Interviewer: What surface does this nanobody cover on the phage tail assembly chaperone-like domain-containing protein from Micromonas pusilla virus PL1? Here are the sequences, numbered sequentially along each chain.

Target: MNRSQLVEKLIKESDPMPAYYSFLETWESIKFPPGHEKPPKAEFEAKLQALVDAQPLSKLREERNVLLDKTDKYTTPDYPHADEAAKQAWLDYRQVLRNLPSTATPTLDKDGNLGGFEWPAVPA

Starting binder: QVQLVESGGGLVQAGGSLRLSCAASRRLSDLYAVAWFRQAPGKEREFVAKILSPLGVTTYGDSVKGRFTISRDKGKNTVYLQMDSLKPEDTAVYYCAASDSRPGGSGREDFAYWGQGTQVTVSS

Predicted complex (target, then binder):
Amino acid sequence: MNRSQLVEKLIKESDPMPAYYSFLETWESIKFPPGHEKPPKAEFEAKLQALVDAQPLSKLREERNVLLDKTDKYTTPDYPHADEAAKQAWLDYRQVLRNLPSTATPTLDKDGNLGGFEWPAVPA
Amino acid sequence: QVQLVESGGGLVQAGGSLRLSCAASRRLSDLYAVAWFRQAPGKEREFVAKILSPLGVTTYGDSVKGRFTISRDKGKNTVYLQMDSLKPEDTAVYYCAASDSRPGGSGREDFAYWGQGTQVTVSS
């Protein structure tokens, strides 16, 4: 999610929810109907910053999970690996994938594209 | 050294479809990632889509997700971008790019090889 999407997510969590709203990327940009009080600025900004800080790892996990899904078949008992070393290479690759959220420091650019690390090599 | 040659650009009405092709001078199996970027007048070059080898995992920019499909034909050393439901805001020069490293990112600096570009113009 980009910053604007995260702002809207927090607006939609309001209780009561505003009947209509507009927003950009800041608490100041949020406009609610007359008489509908905005959430306290400090509380909103703290929640927003926590969501922003979590986005690089969240995106890493999303893309990493696609790689795990694509390689699930190599972990089944019936997959015809050439030998035990070929099987172990796939298990090791998948373990590196599982560890990436703990070992990488991913970044997001302004367009929301992931970066700041390298993917492990795919077994032969 | 890799040469990338884009083709398939042109003029199309809004709501229409185009398919872009990127022919590579080397086997696609030698390239970890092949991507499409685009640059509209007055804007920075933005990520559109990428496909990773050998697993064929695809990633899309938010503005094109659900409308564009990247694919490859290993036998022809060609990557395609199928563009459906085209909008005037899709008007841009589209570039093919490739990497022989395994970057976790989709930024311009993650790709070492670039084509000359092909113009896509979507009329309203």

Designer: The binder's CDR2 rests on the target's helix around Val66 to Thr71 and on Val122, while CDR3 follows the target from Asn113 to Ala121. Nothing here has been made or tested: structures and binding effects are all predictions.

Interviewer: We open with T59Y/E109K. The binder's Thr59, in CDR2, grazes the target's Glu63, while Glu109, in CDR3, has no steady contact. Would the pair change binding?

Designer: Yes, predicted binding is stronger, and this becomes the current lead. Tyr59 packs against the target's Glu63 and Val66 and hydrogen-bonds to the Glu63 backbone, and the binder's Leu55 gains contact with target Trp90. Lys109 finds no partner. Tyrosine's reach may help, but this round cannot separate the mutations.

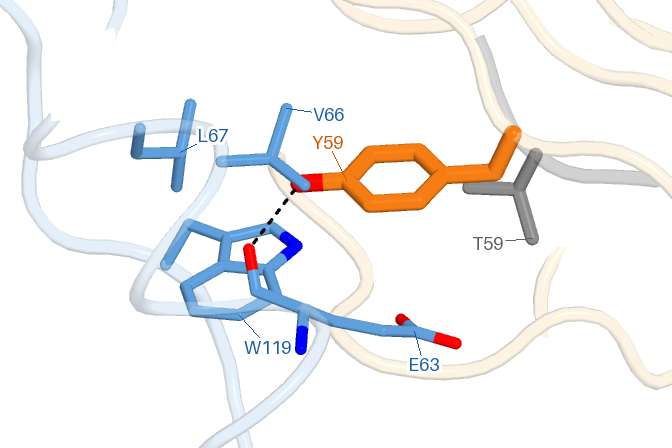
T59Y near Glu63 and Val66, with the old side chain gray, the new one orange and target residues blue. The close-ups each come from a single predicted structure, whose polar contacts are dashed; the discussion ignores those that don't recur across predictions.

Interviewer: The binder's Arg102, in CDR3, salt-bridges to target Glu118, hydrogen-bonds to the Trp119 backbone and lies along Trp119 to Ala121. Is R102H expected to increase affinity?

Designer: No, a decrease is expected. Histidine keeps the backbone-to-backbone bond but loses the side-chain hydrogen bond, salt bridge and Pro120 contact. Its short, rigid ring probably cannot reach the same partners.

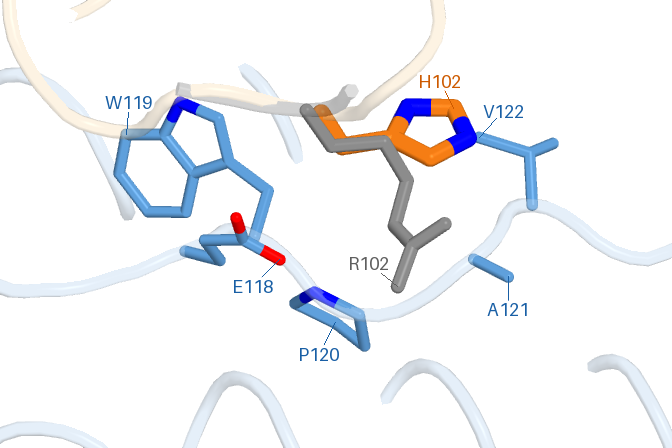
R102H beside target residues Glu118 to Val122.

Interviewer: Next door, the binder's Ser101 hydrogen-bonds to target Glu118. Does S101R gain or lose affinity?

Designer: It gains predicted affinity and becomes the current lead. Arg101 packs against Glu118 and takes over the salt bridge from Arg102. A long, positive side chain plausibly suits that acid better.

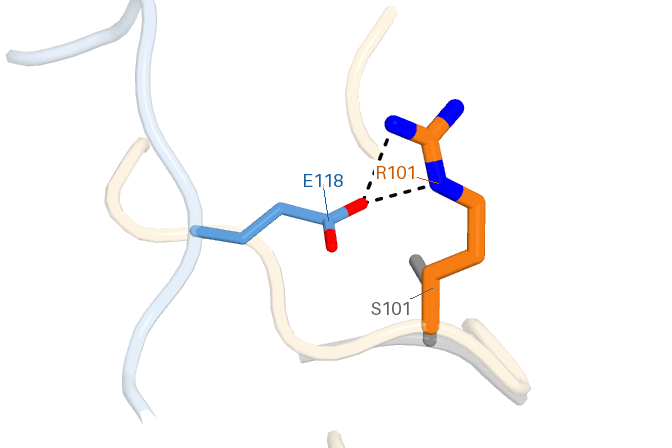
S101R with the target's Glu118.

Interviewer: Gly105, in CDR3, brushes the target's Leu114, Gly115 and Phe117. Could G105S boost binding?

Designer: No, predicted binding drops sharply. Serine adds no firm contact, and the binder's Arg102 loses its packing on Trp119 and Pro120, although its Lys50 gains a salt bridge to Glu63. The loop may need glycine's small size or flexibility.

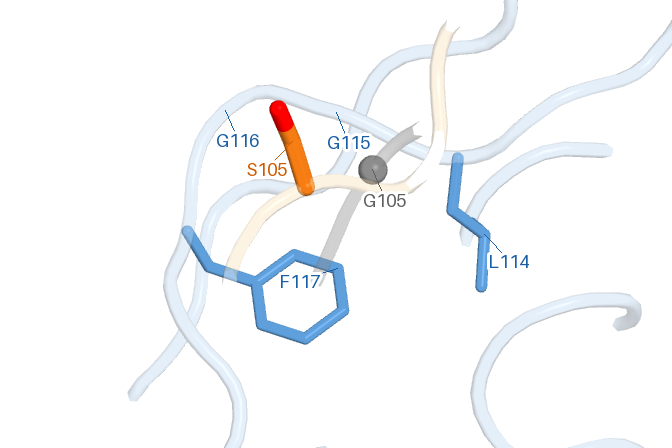
G105S beside target residues Leu114 to Phe117.

Interviewer: Y59L/G105I/S106T changes the binder's tyrosine on Glu63 and Val66, that same glycine, and Ser106, which pairs backbones with target Leu114. Better, worse or a tie?

Designer: Far worse in the prediction, with no reliable placement of the binder. Replacing Gly105 is a suspect, though the mutations cannot be separated.

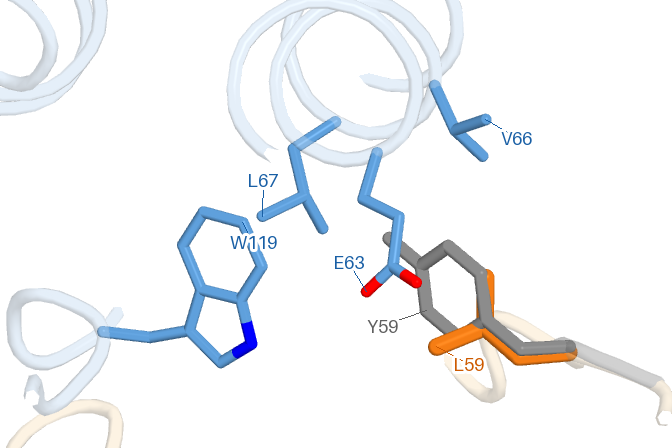
Y59L overlaid on the earlier pose, near Glu63 and Val66.

Interviewer: In CDR2, Leu55 sits against target Lys70, Thr71, Trp90 and Val122, and Val57 against Val66, Leu67 and Lys70. Binder Arg102 holds Trp119. Would L55I/V57F/R102Y bind any differently?

Designer: Yes, much more weakly by prediction. No trustworthy pose emerges, so contacts cannot explain it. Reshaping three packed side chains may simply spoil the fit.

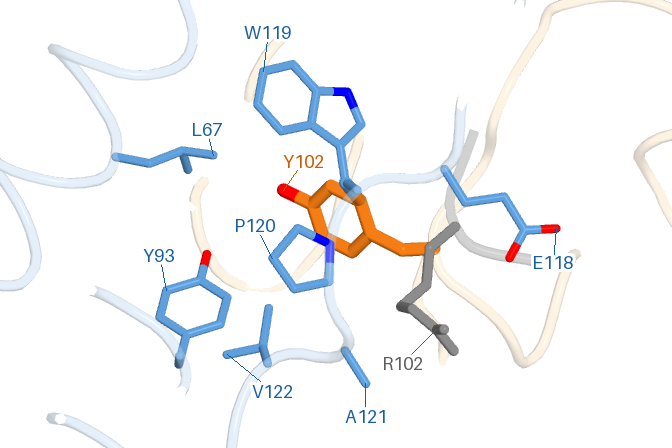
R102Y with Leu67, Tyr93 and Glu118 to Val122.

Interviewer: Leu52, in CDR2, skims target Trp119, and binder Gly105 skims Leu114. Is L52I/G105L expected to raise affinity?

Designer: No, a large decrease is expected, and the binding position becomes uncertain. That fits a need for glycine at 105, without clearing Ile52.

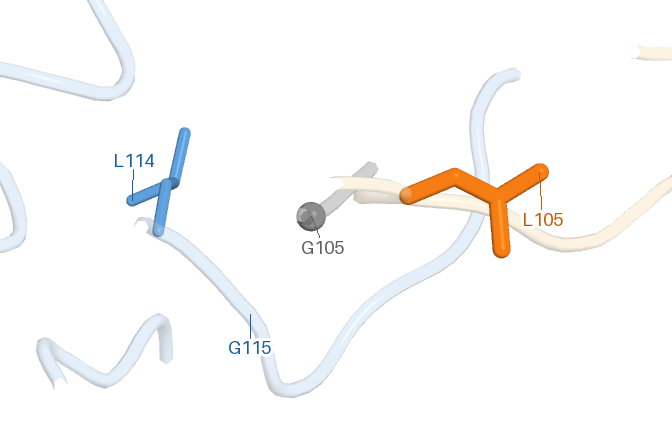
G105L overlaid on the earlier pose, near Leu114 and Gly115.

Interviewer: The binder's Val57 and Tyr59 rest on the target helix, and its Gly104 pairs backbones with Phe117. Does V57I/Y59T/G104F gain or lose?

Designer: It loses heavily in predicted affinity, without a dependable pose. A bulky ring at 104 might distort CDR3, but the helix contacts are altered too.

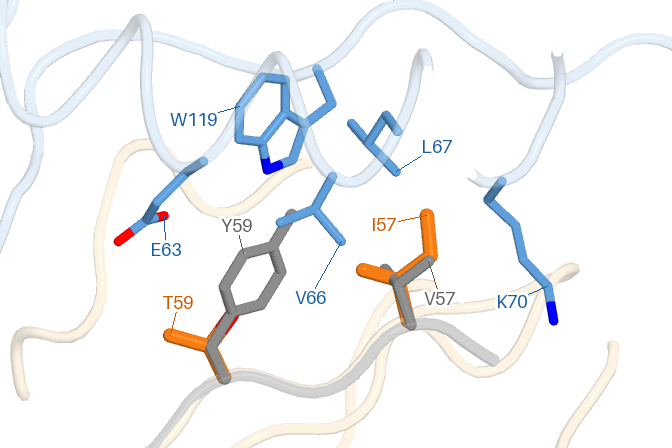
V57I/Y59T overlaid on the earlier pose, near Glu63, Val66, Leu67 and Lys70.

Interviewer: Could L55Y/R102V strengthen binding? It replaces the binder's leucine against Trp90 and its arginine along Trp119.

Designer: No, modelled binding falls steeply, and no convincing complex forms. Tyrosine may be too large, and valine has no side-chain hydrogen-bond donor; either could matter.

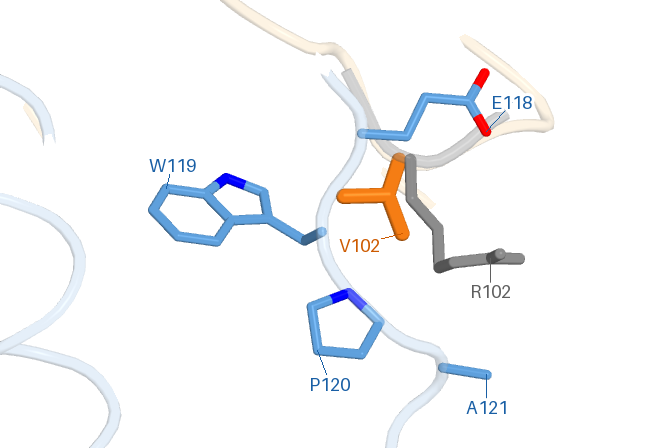
R102V overlaid on the earlier pose, beside Glu118 to Ala121.

Interviewer: Pro103, in CDR3, hydrogen-bonds through its backbone to target Trp119, and binder Gly105 lies lightly against Leu114. How would you tag P103R/G105V?

Designer: Far worse, as computed. Arg103 only grazes the target's Phe117 and Glu118, Val105 has no steady contact, and Arg102 slips off Pro120. Losing glycine could again be unsettling the loop.

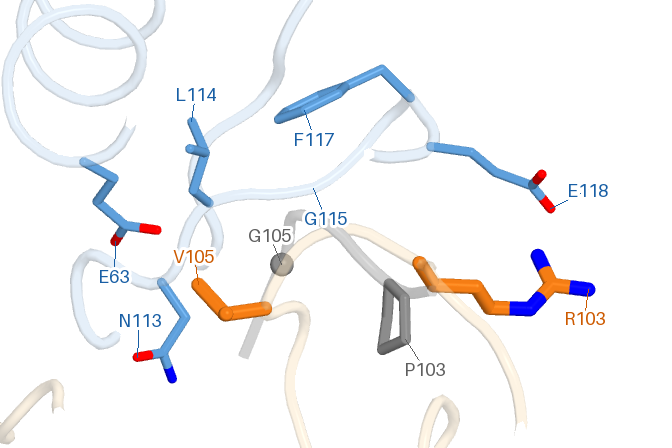
P103R/G105V with Asn113 to Gly115, Phe117 and Glu118.

Interviewer: L55Y/G107A/D110N changes the leucine against target Trp90, plus two CDR3 residues: Gly107, faintly touching target Asp109, Asn113 and Leu114, and Asp110, faintly touching Leu114. Would binding differ?

Designer: Yes, it is predicted to be far weaker, with the pose unresolved. Both Tyr55 variants fare badly, though neither isolates it.

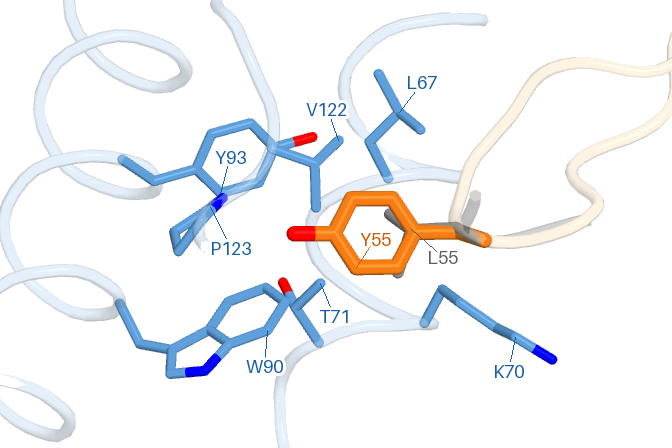
L55Y overlaid on the earlier pose, near Lys70, Thr71, Trp90 and Val122.

Interviewer: Y59T alone removes the binder's ring from Glu63 and Val66. Is an affinity increase expected?

Designer: No, a decrease is. Threonine hardly reaches Glu63, losing the packing and hydrogen bond. This isolates Tyr59's contribution and supports its role in the first round.

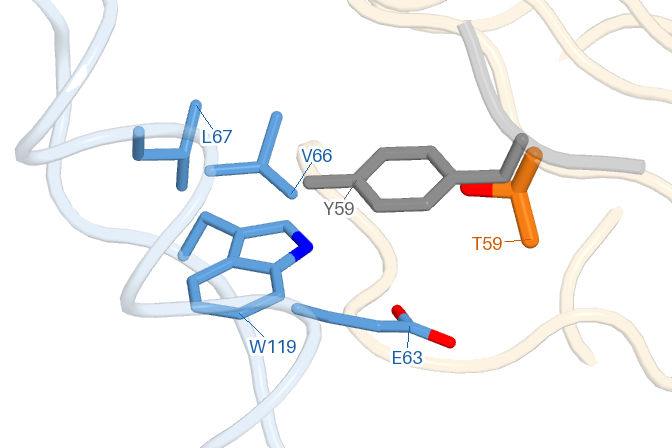
Y59T near the target's Glu63 and Val66.

Interviewer: Y59T/S99G/R101G repeats that mutation and replaces the binder's Ser99, which has no steady contact, and Arg101, which pairs with Glu118. Gain or loss?

Designer: A large predicted loss. Thr59 only grazes the target, neither glycine engages it, and Pro103 loses its bond to Trp119, though binder Tyr32 gains packing there. The missing salt bridge and a looser loop may compound the tyrosine's loss.

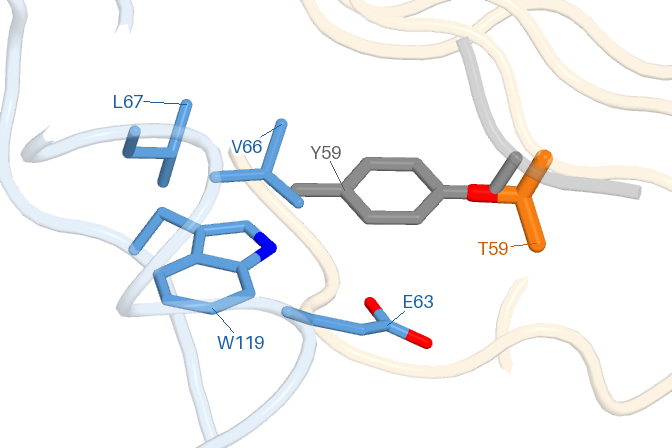
Y59T with Glu63, Val66, Leu67 and Trp119.

Interviewer: The binder's Gly104 bonds to the Phe117 backbone, and its Asp110 brushes Leu114. Could G104D/D110L improve binding?

Designer: No, predicted binding weakens and the pose shifts. Leu110 packs on target Asn113 and framework Arg45 pairs with target Asp111, but the backbone pairings with Phe117 and Trp119 disappear. Asp104 may sit poorly beside the target's negative Glu118.

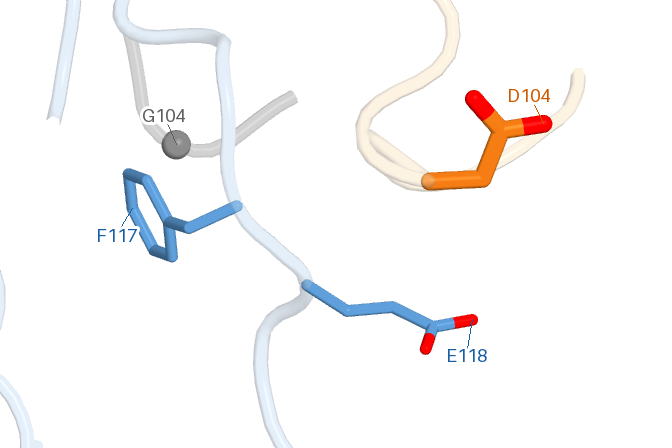
G104D near Phe117 and Glu118, with the old binder laid onto the new pose.

Interviewer: R102N shortens the binder's arginine lying along Trp119 to Ala121. Better, worse or a tie?

Designer: A predicted tie, so the current lead stays. Asparagine packs less widely but keeps the backbone pairing and hydrogen-bonds to the Trp119 and Pro120 backbones. Given histidine's result, such bonds seem more important here than charge.

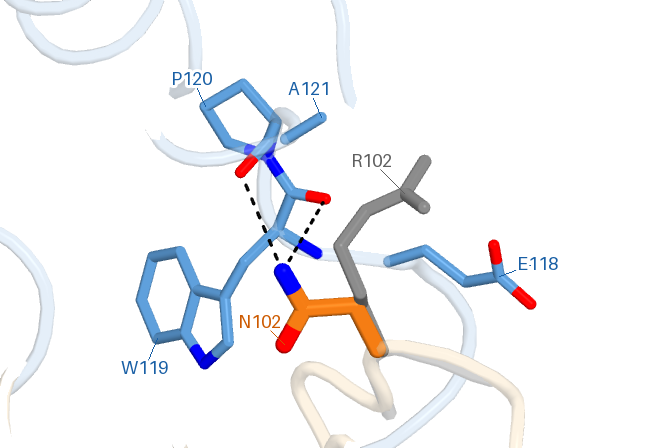
R102N beside target residues Glu118 to Ala121.

Interviewer: In CDR3, Pro103 bonds to target Trp119, Gly107 skims Asp109, Asn113 and Leu114, and Phe111 has no steady contact. Would P103R/G107V/F111Y change binding?

Designer: Yes, predicted binding strengthens, making this the current lead. Arg103 packs on target Glu118 and Val107 on Asp109 and Asn113, while Tyr111 stays unengaged. The binder's Lys50 and Arg102 gain salt bridges to Glu63 and Glu118, and Leu52 packs on Trp119, although Gly104 loses its Phe117 bond. Broader contact probably helps, but no mutation earns sole credit. Arg103's other appearance, alongside Val105, now points suspicion toward that valine.

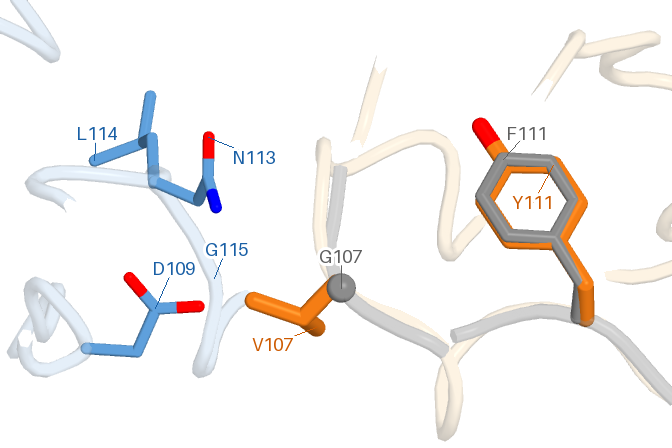
G107V/F111Y with the target's Asp109 and Asn113 to Gly115.

Interviewer: The binder's Val57 rests on the helix, Arg102 engages Glu118 to Ala121, and Lys109 has no steady partner. Is V57I/R102Y/K109Y expected to increase affinity?

Designer: No, a large decrease is expected, with no credible pose to explain it. Tyrosine may share histidine's difficulty at 102, but it never appears alone.

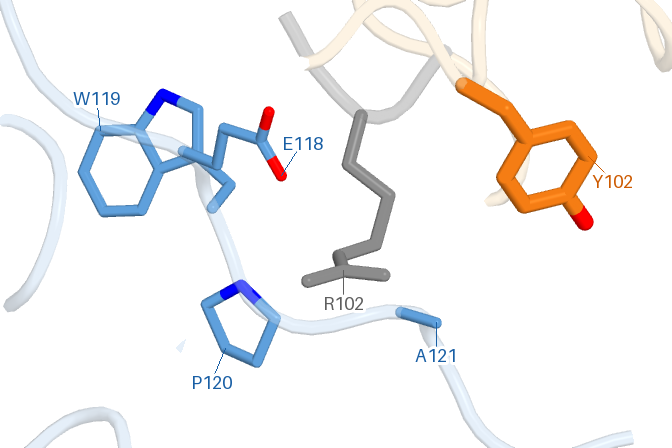
R102Y beside target residues Glu118 to Ala121.

Interviewer: Which design comes out best?

Designer: The one carrying T59Y/S101R/P103R/G107V/E109K/F111Y. It is predicted to bind far better than the start, with moderate confidence in its interface.

Final binder: QVQLVESGGGLVQAGGSLRLSCAASRRLSDLYAVAWFRQAPGKEREFVAKILSPLGVTYYGDSVKGRFTISRDKGKNTVYLQMDSLKPEDTAVYYCAASDRRRGGSVRKDYAYWGQGTQVTVSS

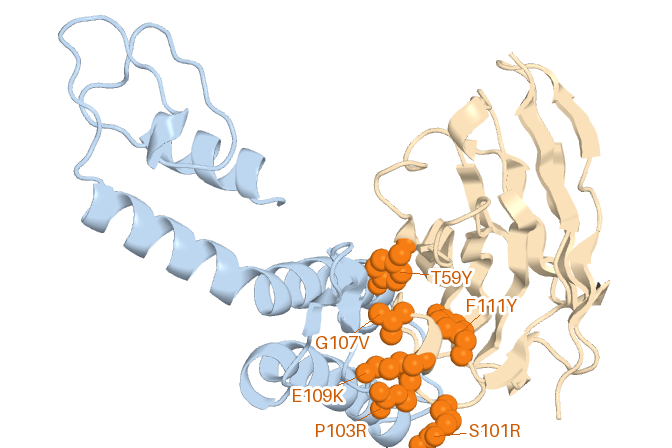
The whole final complex, target pale blue and binder pale orange, with changed side chains as orange spheres.

Interviewer: What does this target want from a binder?

Designer: On the helical side, the predictions favor tyrosine at binder position 59 against Glu63 and Val66, with Leu55 and Val57 retained for hydrophobic packing, although those two are only changed in combinations. Along the target's loop, they favor arginine at 101 near Glu118, a side chain at 102 that hydrogen-bonds to the Trp119 backbone, such as arginine or asparagine, and backbone pairing from binder residues 102 and 106. Arg103 and Val107 are favored as part of a group with Tyr111. The predictions argue against shrinking Tyr59, putting rings at 102 or, less certainly, replacing Gly104. Above all, they favor keeping Gly105, where even serine is costly.